User: A lone arginine sits among glutamates and leucines at this site on a Sphingomonas protein, the bacterial dipeptidyl-peptidase SH3 domain-containing protein.

The target sequence is MIPTGGRPSGSSPTPIAEAPAGGFPLAGPSTHPDPRTHAYRQDLADIALAGTVIASHYAEPLQCHVARAAALKAGPSAESETLAELEPGASIRILDRSRGWVWGYAGGLVGYVSAAAVGA

The starting nanobody is QVQLQESGGGLEQAGDSLRLSCAASGLTSSLKAAGWFRQAPGKEREFVAYIGLRDGITYYTNSVKGRFTISRDNAKNTVYLQMNSLKPEDTAVYYCARSLYKVKPDLIAGYEYWGQGTQVTVSS

Predicted structure:
């Protein structure tokens, strides 16, 4: 089954009204943004999602570029699923850097890139 | 900004062929991959075919292998889907998509640009 991405015209959103961000528990019929395209997790989220999702902290993504070929990974592990291959010079936007990985956006996808490939 | 326009859809009989086109305009030099997806009534959008725009490497969903061919015309910034030996099961709205990256072929979220879709109907 192909999960609903951020851009299919109208056909896949659940019929459930979106919950107001930031304050509501996730229960039953509510819908939250797809975490594969909206950068949020329990400890950290994109500041643009404040008011939409609950996280302990919010940050503004910082523009960076990869310095050498790298994979965009689904998790902070070389063994996690590869979502895309990034060429040197590819633009990314980072919210976090820790434990050898950066986390943020590559285009419309959220994922992890080896920190060694980013340089900064 | 990139805009995609599909064309070539229509009504066909089983066993016939049809060629879909997807022309890209705008800032197309940054595009790395193209895909075709389809959505039948009452079903979720599914992957059909992928081509890497620089390396020409292709992938297909199993139900279309040997029947469908994706290709690219560099001069026209256009991607094609040649659909041979059509079956009623191929009836769907077909969408072309493009990505800024060599994205995992069936990952819908990895495609930044989408066309509006073109209807393909195959009667028995």
């Amino acid at each position: 089954m192909i999960p609903t991405g951020g851009r299919p015209s109208g056909s896949s959103p659940t019929p459930i009204a979106e919950a107001p961000a930031g304050g509501f528990p996730l229960a039953g019929p509510s819908t939250h943004p797809d975490p594969r395209t909206h950068a949020y997790r329990q400890d950290l989220a994109d500041i643009a999602l404040a008011g939409t999702v609950i996280a302990s902290h919010y940050a503004e993504p910082l523009q960076c570029h990869v310095a050498r070929a790298a994979a965009l990974k689904a998790g902070p592990s070389a063994e996690s699923e590869t979502l895309a291959e990034l060429e040197p010079g590819a633009s990314i936007r980072i919210l976090d850097r820790s434990r050898g990985w950066v986390w943020g956006y590559a285009g419309g996808l959220v994922g992890y890139v080896s920190a060694a490939a980013v340089g900064a | 900004q990139v805009q995609l326009q599909e064309s070539g859809g229509g009504l066909e009989q089983a066993g016939d062929s049809l060629r879909l086109s997807c022309a890209a305009s705008g800032l197309t030099s940054s595009l790395k991959a193209a895909g075709w997806f389809r959505q039948a009534p009452g079903k979720e959008r599914e992957f059909v075919a992928y081509i890497g725009l620089r390396d020409g490497i292709t992938y297909y969903t199993n139900s279309v292998k040997g029947r469908f061919t994706i290709s690219r015309d560099n001069a026209k910034n256009t991607v094609y889907l040649q659909m041979n030996s059509l079956k009623p099961e191929d009836t769907a709205v077909y969408y072309c998509a493009r990505s800024l990256y060599k994205v995992k072929p069936d990952l819908i979220a990895g495609y930044e640009y989408w066309g509006q879709g073109t209807q393909v109907t195959v009667s028995s």

How do they meet?

Expert: Every structure and binding outcome here is a computer prediction, with nothing measured. Numbering is sequential along each chain, without an antibody scheme.

The binder's CDR3 runs along a target strand, with K102 and K104 making backbone hydrogen bonds to target E85 and L83. Binder Y101 and L107 cover hydrophobic residues, while K104 and R54 form salt bridges with target E81 and E87, respectively.

User: Is V103→F with L107→Y, both in CDR3, beneficial, detrimental or neutral?

Expert: Strongly detrimental, as predicted. Originally V103 grazes the target and L107 rests against target L83 and L109. With both aromatics, no reliable pose emerges, possibly because of crowding. The starting design remains the incumbent.

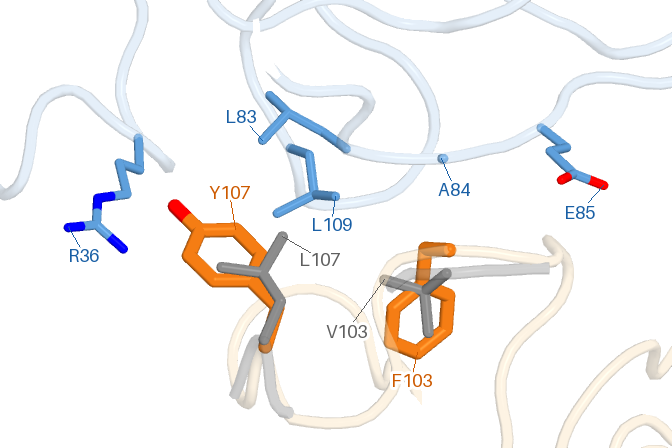
V103→F and L107→Y near target L83, A84 and L109, with old side chains gray, new ones orange and target residues blue. Dashes in these pictures mark polar contacts in a single prediction; the text follows the consensus of the predictions, so the two can differ.

User: True or false: G52→R in CDR2 with A109→P in CDR3 would outperform the incumbent.

Expert: True, it is predicted to, and both mutations carry forward. Glycine makes no lasting contact, whereas R52 pairs with target E85. P109 settles against target R36 and T37, where alanine only brushes the surface. The pose also shifts, and binder K102 gains a salt bridge to target E87, so the credit cannot be divided.

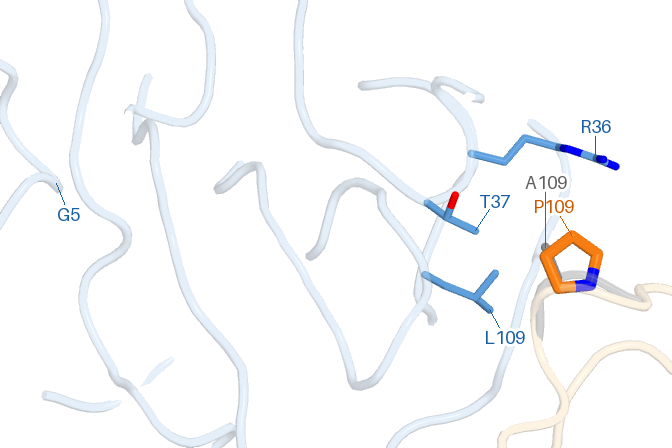
A109→P beside target R36 and T37.

User: Does L107→W with E112→L, both in CDR3, gain or lose affinity?

Expert: It loses much of its predicted affinity. L107's packing and E112's light touch on target G107 and G108 give way to an uncertain pose. Tryptophan may be too large, though either mutation could be responsible.

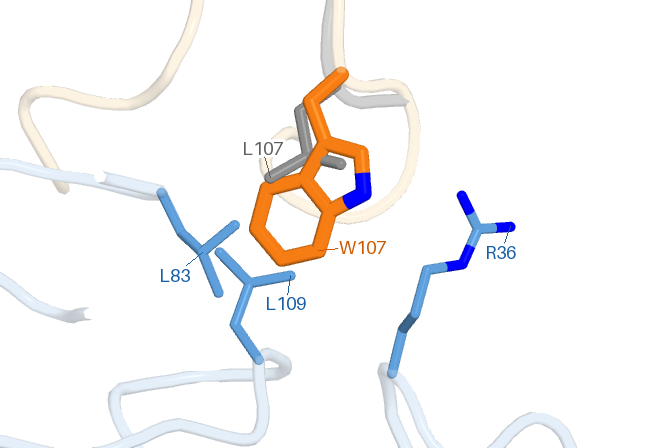
L107→W overlaid on the earlier pose, near target R36, L83 and L109.

User: Could R54→E in CDR2 give a tighter hold?

Expert: No, the modelled hold stays similar, and the incumbent stays. In this pose R54 only skims target E87, which may explain why a like charge nearby costs so little.

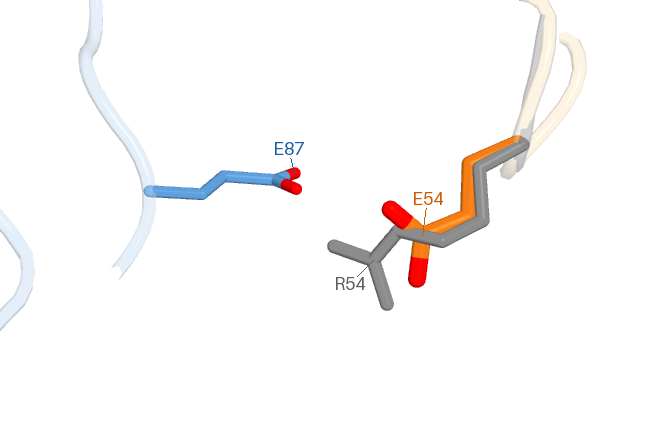
R54→E near target E87, with the old binder overlaid on the new pose.

User: Does K104→L in CDR3 compromise recognition?

Expert: Yes, predicted recognition suffers. Leucine keeps the packing on target E81 and L83 and the backbone hydrogen bond, but loses the salt bridge to E81. A greasy side chain probably makes a poor neighbor for that carboxylate.

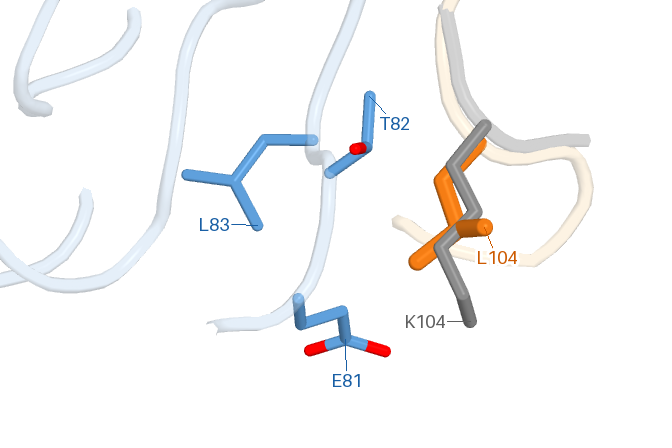
K104→L beside target E81, T82 and L83.

User: Is binding preserved, improved or reduced after Y101→I in CDR3?

Expert: Improved, by prediction, making this the incumbent. Tyrosine lies against target L86, A106 and G107, hydrogen bonding to G107's backbone. Isoleucine gives up G107 but adds target A84, and binder E112 now meets target G108. A compact aliphatic group apparently suits this hydrophobic patch.

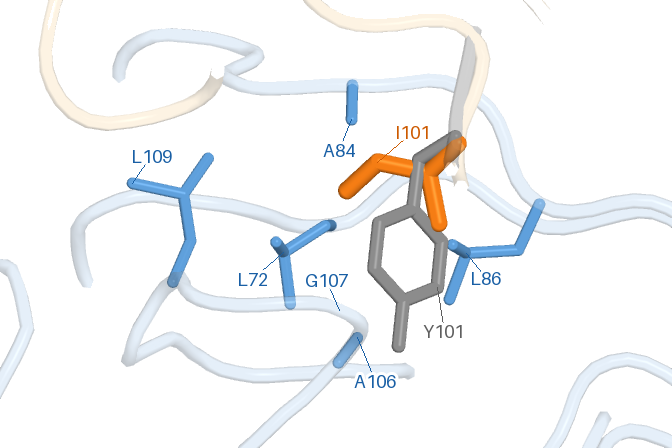
Y101→I among target A84, L86 and A106, with the old binder overlaid on the new pose.

User: How would you label K102→L with V103→P?

Expert: Beneficial in the prediction, and both are kept. L102 gives up the salt bridge to target E87 but retains the backbone bond to E85 and the packing on both glutamates. Proline, like valine, hardly touches the target. It may stiffen CDR3 helpfully, although neither mutation is isolated.

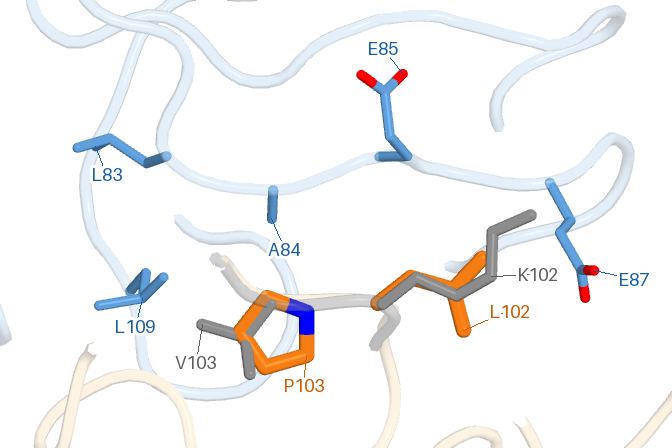
K102→L and V103→P along target L83, A84, E85 and E87.

User: Would P103→W outperform the incumbent?

Expert: No, it is expected to underperform badly. Proline just brushes target L83 and A84, while tryptophan leaves no dependable pose. Added bulk or lost backbone restraint could explain it.

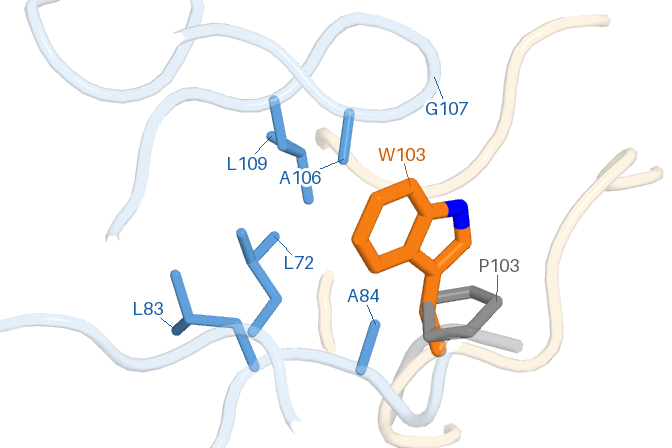
P103→W near target L83, A84 and L109.

User: Is affinity gained or lost through K104→T with G110→R in CDR3?

Expert: Predicted affinity falls sharply. K104 bonds to target E81 and L83, and G110 grazes target L109, but the variant finds no convincing placement. Threonine's branching might disturb the loop, or arginine might not fit where glycine does.

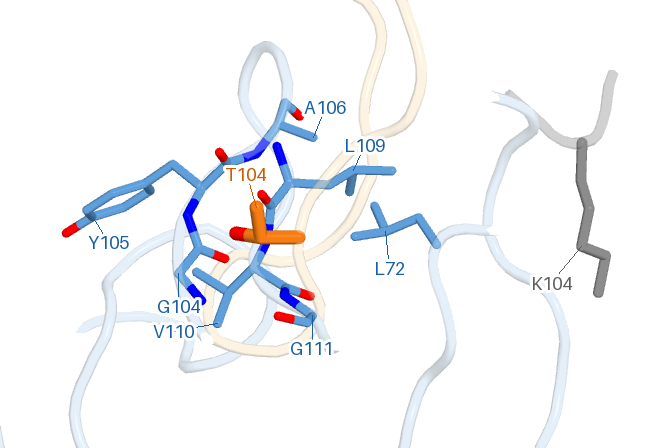
K104→T overlaid on the earlier pose, with target L72, A106 and L109.

User: Could P103→L tighten the hold?

Expert: No, the computed hold is far looser. Leucine skims target L83 and A84 as proline does, plus L109, so contacts do not explain the drop. Proline's value may lie in shaping the loop.

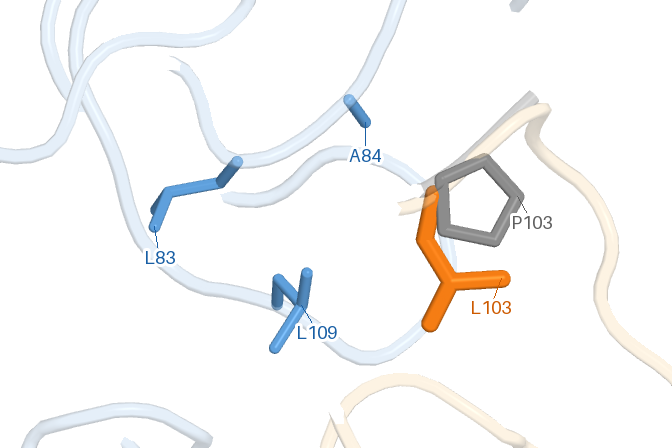
P103→L beside target L83, A84 and L109.

User: Does recognition suffer with K104→Q?

Expert: No, predicted recognition is about unchanged, and lysine stays. Glutamine loses the salt bridge to target E81 but keeps the backbone bond and packing with L83. Set beside the earlier leucine result, this suggests that a flexible, polar side chain matters more than charge.

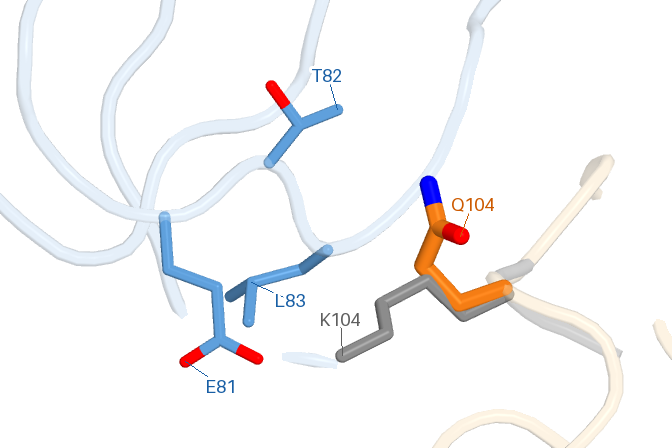
K104→Q beside target E81, T82 and L83.

User: Does L102→A with P103→M preserve, improve or reduce binding?

Expert: It greatly reduces predicted binding. Alanine keeps the backbone bond but no longer packs against target E85 and E87. Methionine presses on target A84, binder I101 reaches target L109, and binder R52 recovers a salt bridge to E85 that the incumbent lacks. These gains seemingly cannot offset losing the leucine, the proline or both.

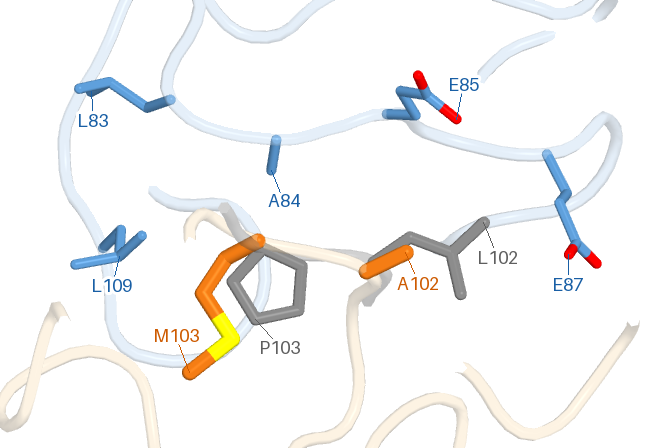
L102→A and P103→M along target A84, E85 and E87.

User: Which label fits P103→G with L107→F?

Expert: Heavily detrimental, in the model. Proline's light touch and leucine's packing on target L83 and L109 give way to an unresolved pose. Glycine may loosen the loop, and phenylalanine may crowd those target leucines.

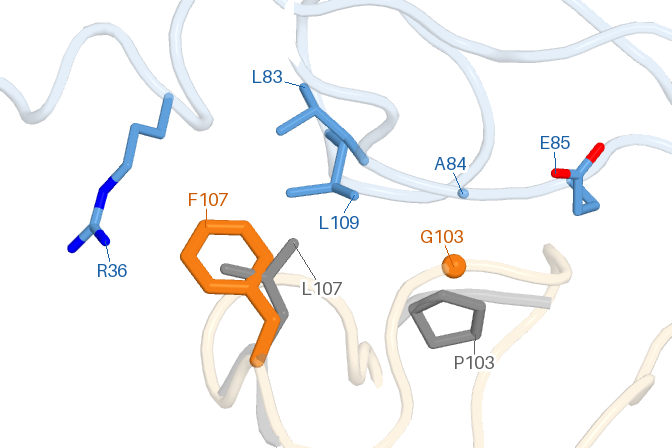
P103→G and L107→F overlaid on the earlier pose, near target L83, A84 and L109.

User: True or false: I101→S with G110→K would beat the incumbent.

Expert: False, it is predicted to fall far behind. No trustworthy pose remains. Serine is probably too small and polar to replace isoleucine against target A84, L86 and A106, while lysine adds bulk and charge beside target L109.

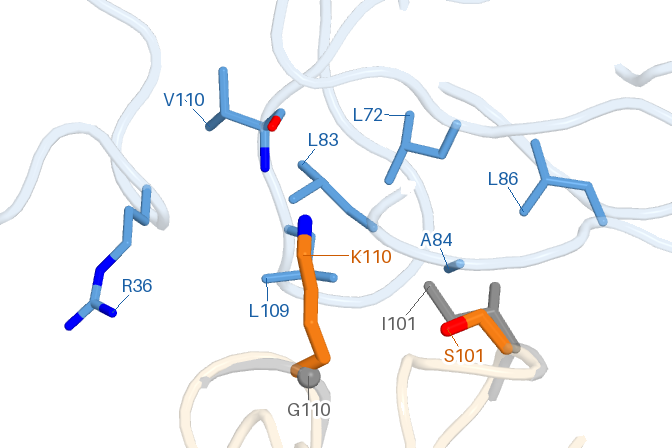
I101→S and G110→K overlaid on the earlier pose, near target A84, L86 and L109.

User: Does affinity rise or fall with L100→I and G110→Q in CDR3?

Expert: Expected affinity falls steeply. In the incumbent, L100 lies against target G107 and G110 grazes target L109, but this variant has no settled pose. Every replacement of G110 so far shares that result, hinting that glycine matters, though each comes with another mutation.

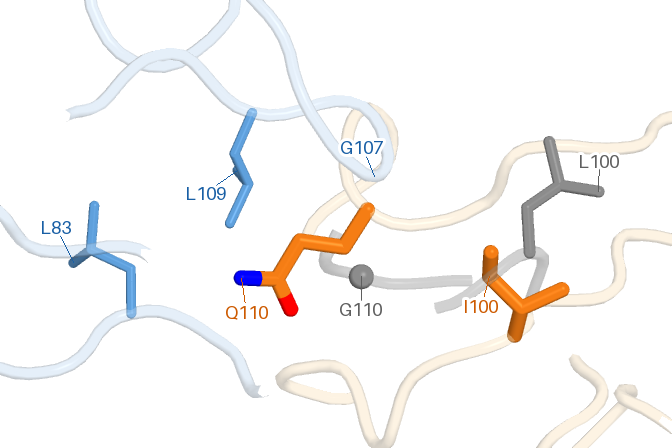
L100→I and G110→Q near target G107 and L109.

User: Could R54→Y with K104→Y grip more tightly?

Expert: No, the modelled grip is much looser. Y54 trades the incumbent's salt bridge to target E87 for packing. Y104 keeps its backbone bond but loses the E81 salt bridge and the packing on target L83. Since each charge can be replaced singly at little cost, poor aromatic fit or the combined loss may be responsible.

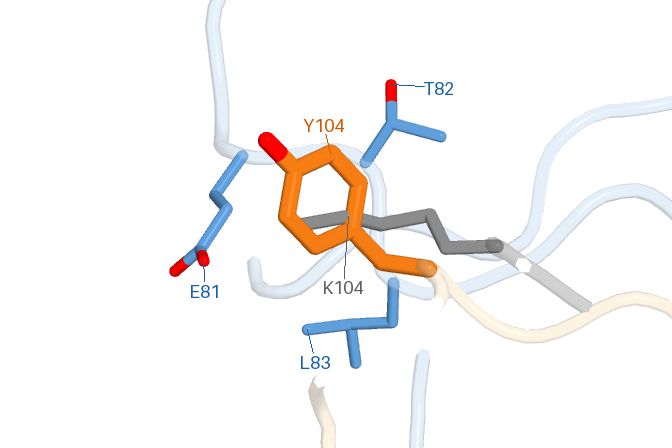
K104→Y beside target E81, T82 and L83.

User: Does P103→G with L107→I compromise recognition?

Expert: Yes, severely, by prediction. Glycine still grazes target L83 and A84, but isoleucine loses leucine's steady contact with L83 and L109. Binder K104 also lets go of target L83, and binder E112 of target G108, although I101 gains target L109. A floppier loop or the altered branching may unseat CDR3.

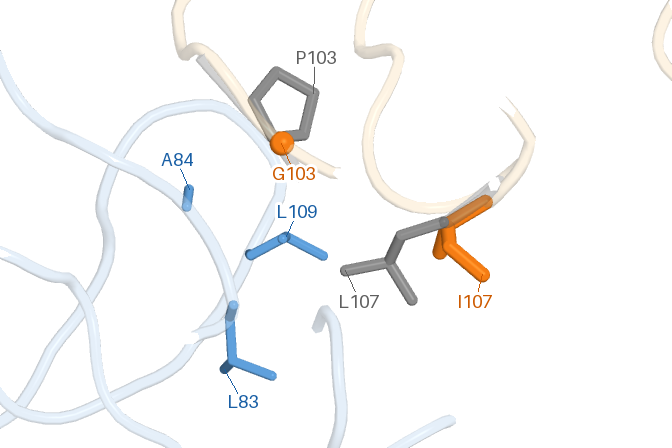
P103→G and L107→I near target L83, A84 and L109.

User: Which design is best overall?

Expert: The incumbent carrying G52→R, Y101→I, K102→L, V103→P and A109→P. It has a confidently modelled interface and is predicted to bind far better than the start.

Its sequence is QVQLQESGGGLEQAGDSLRLSCAASGLTSSLKAAGWFRQAPGKEREFVAYIRLRDGITYYTNSVKGRFTISRDNAKNTVYLQMNSLKPEDTAVYYCARSLILPKPDLIPGYEYWGQGTQVTVSS

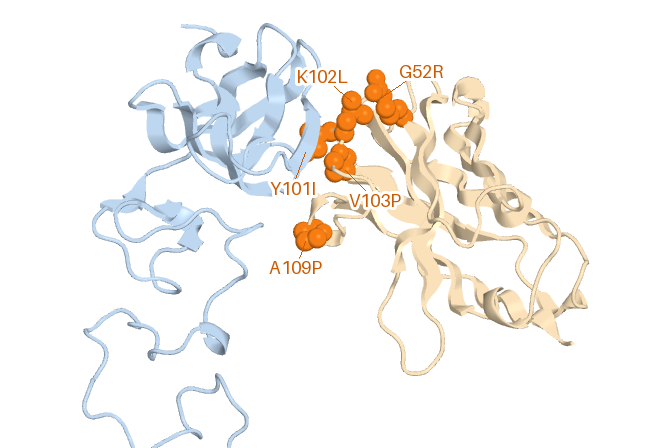
The final complex, with the target pale blue, the binder pale orange and side chains differing from the start as orange spheres.

User: What does this target want from a binder?

Expert: The predictions favor a CDR3 whose positions 102 and 104 make backbone bonds to target E85 and L83. Leucine suits 102, proline suits 103, and 104 prefers lysine or glutamine. Aliphatic side chains cover the hydrophobic surface, with I101 on target A84, L86 and A106, and L107 on target L83 and L109.

Around that core, binder L100 and E112 meet target G107, E112 also hydrogen bonds to target G108, and P109 rests on target R36. Binder K32 and R54 pair with target E87, though the charge at 54 looks negotiable and R52's bridge to E85 does not persist.

The predictions argue against replacing P103 or putting leucine at 104. Less certainly, because those mutations come in pairs, they also disfavor aromatics at 104 or 107, small side chains at 101 or 102, and long ones in place of G110.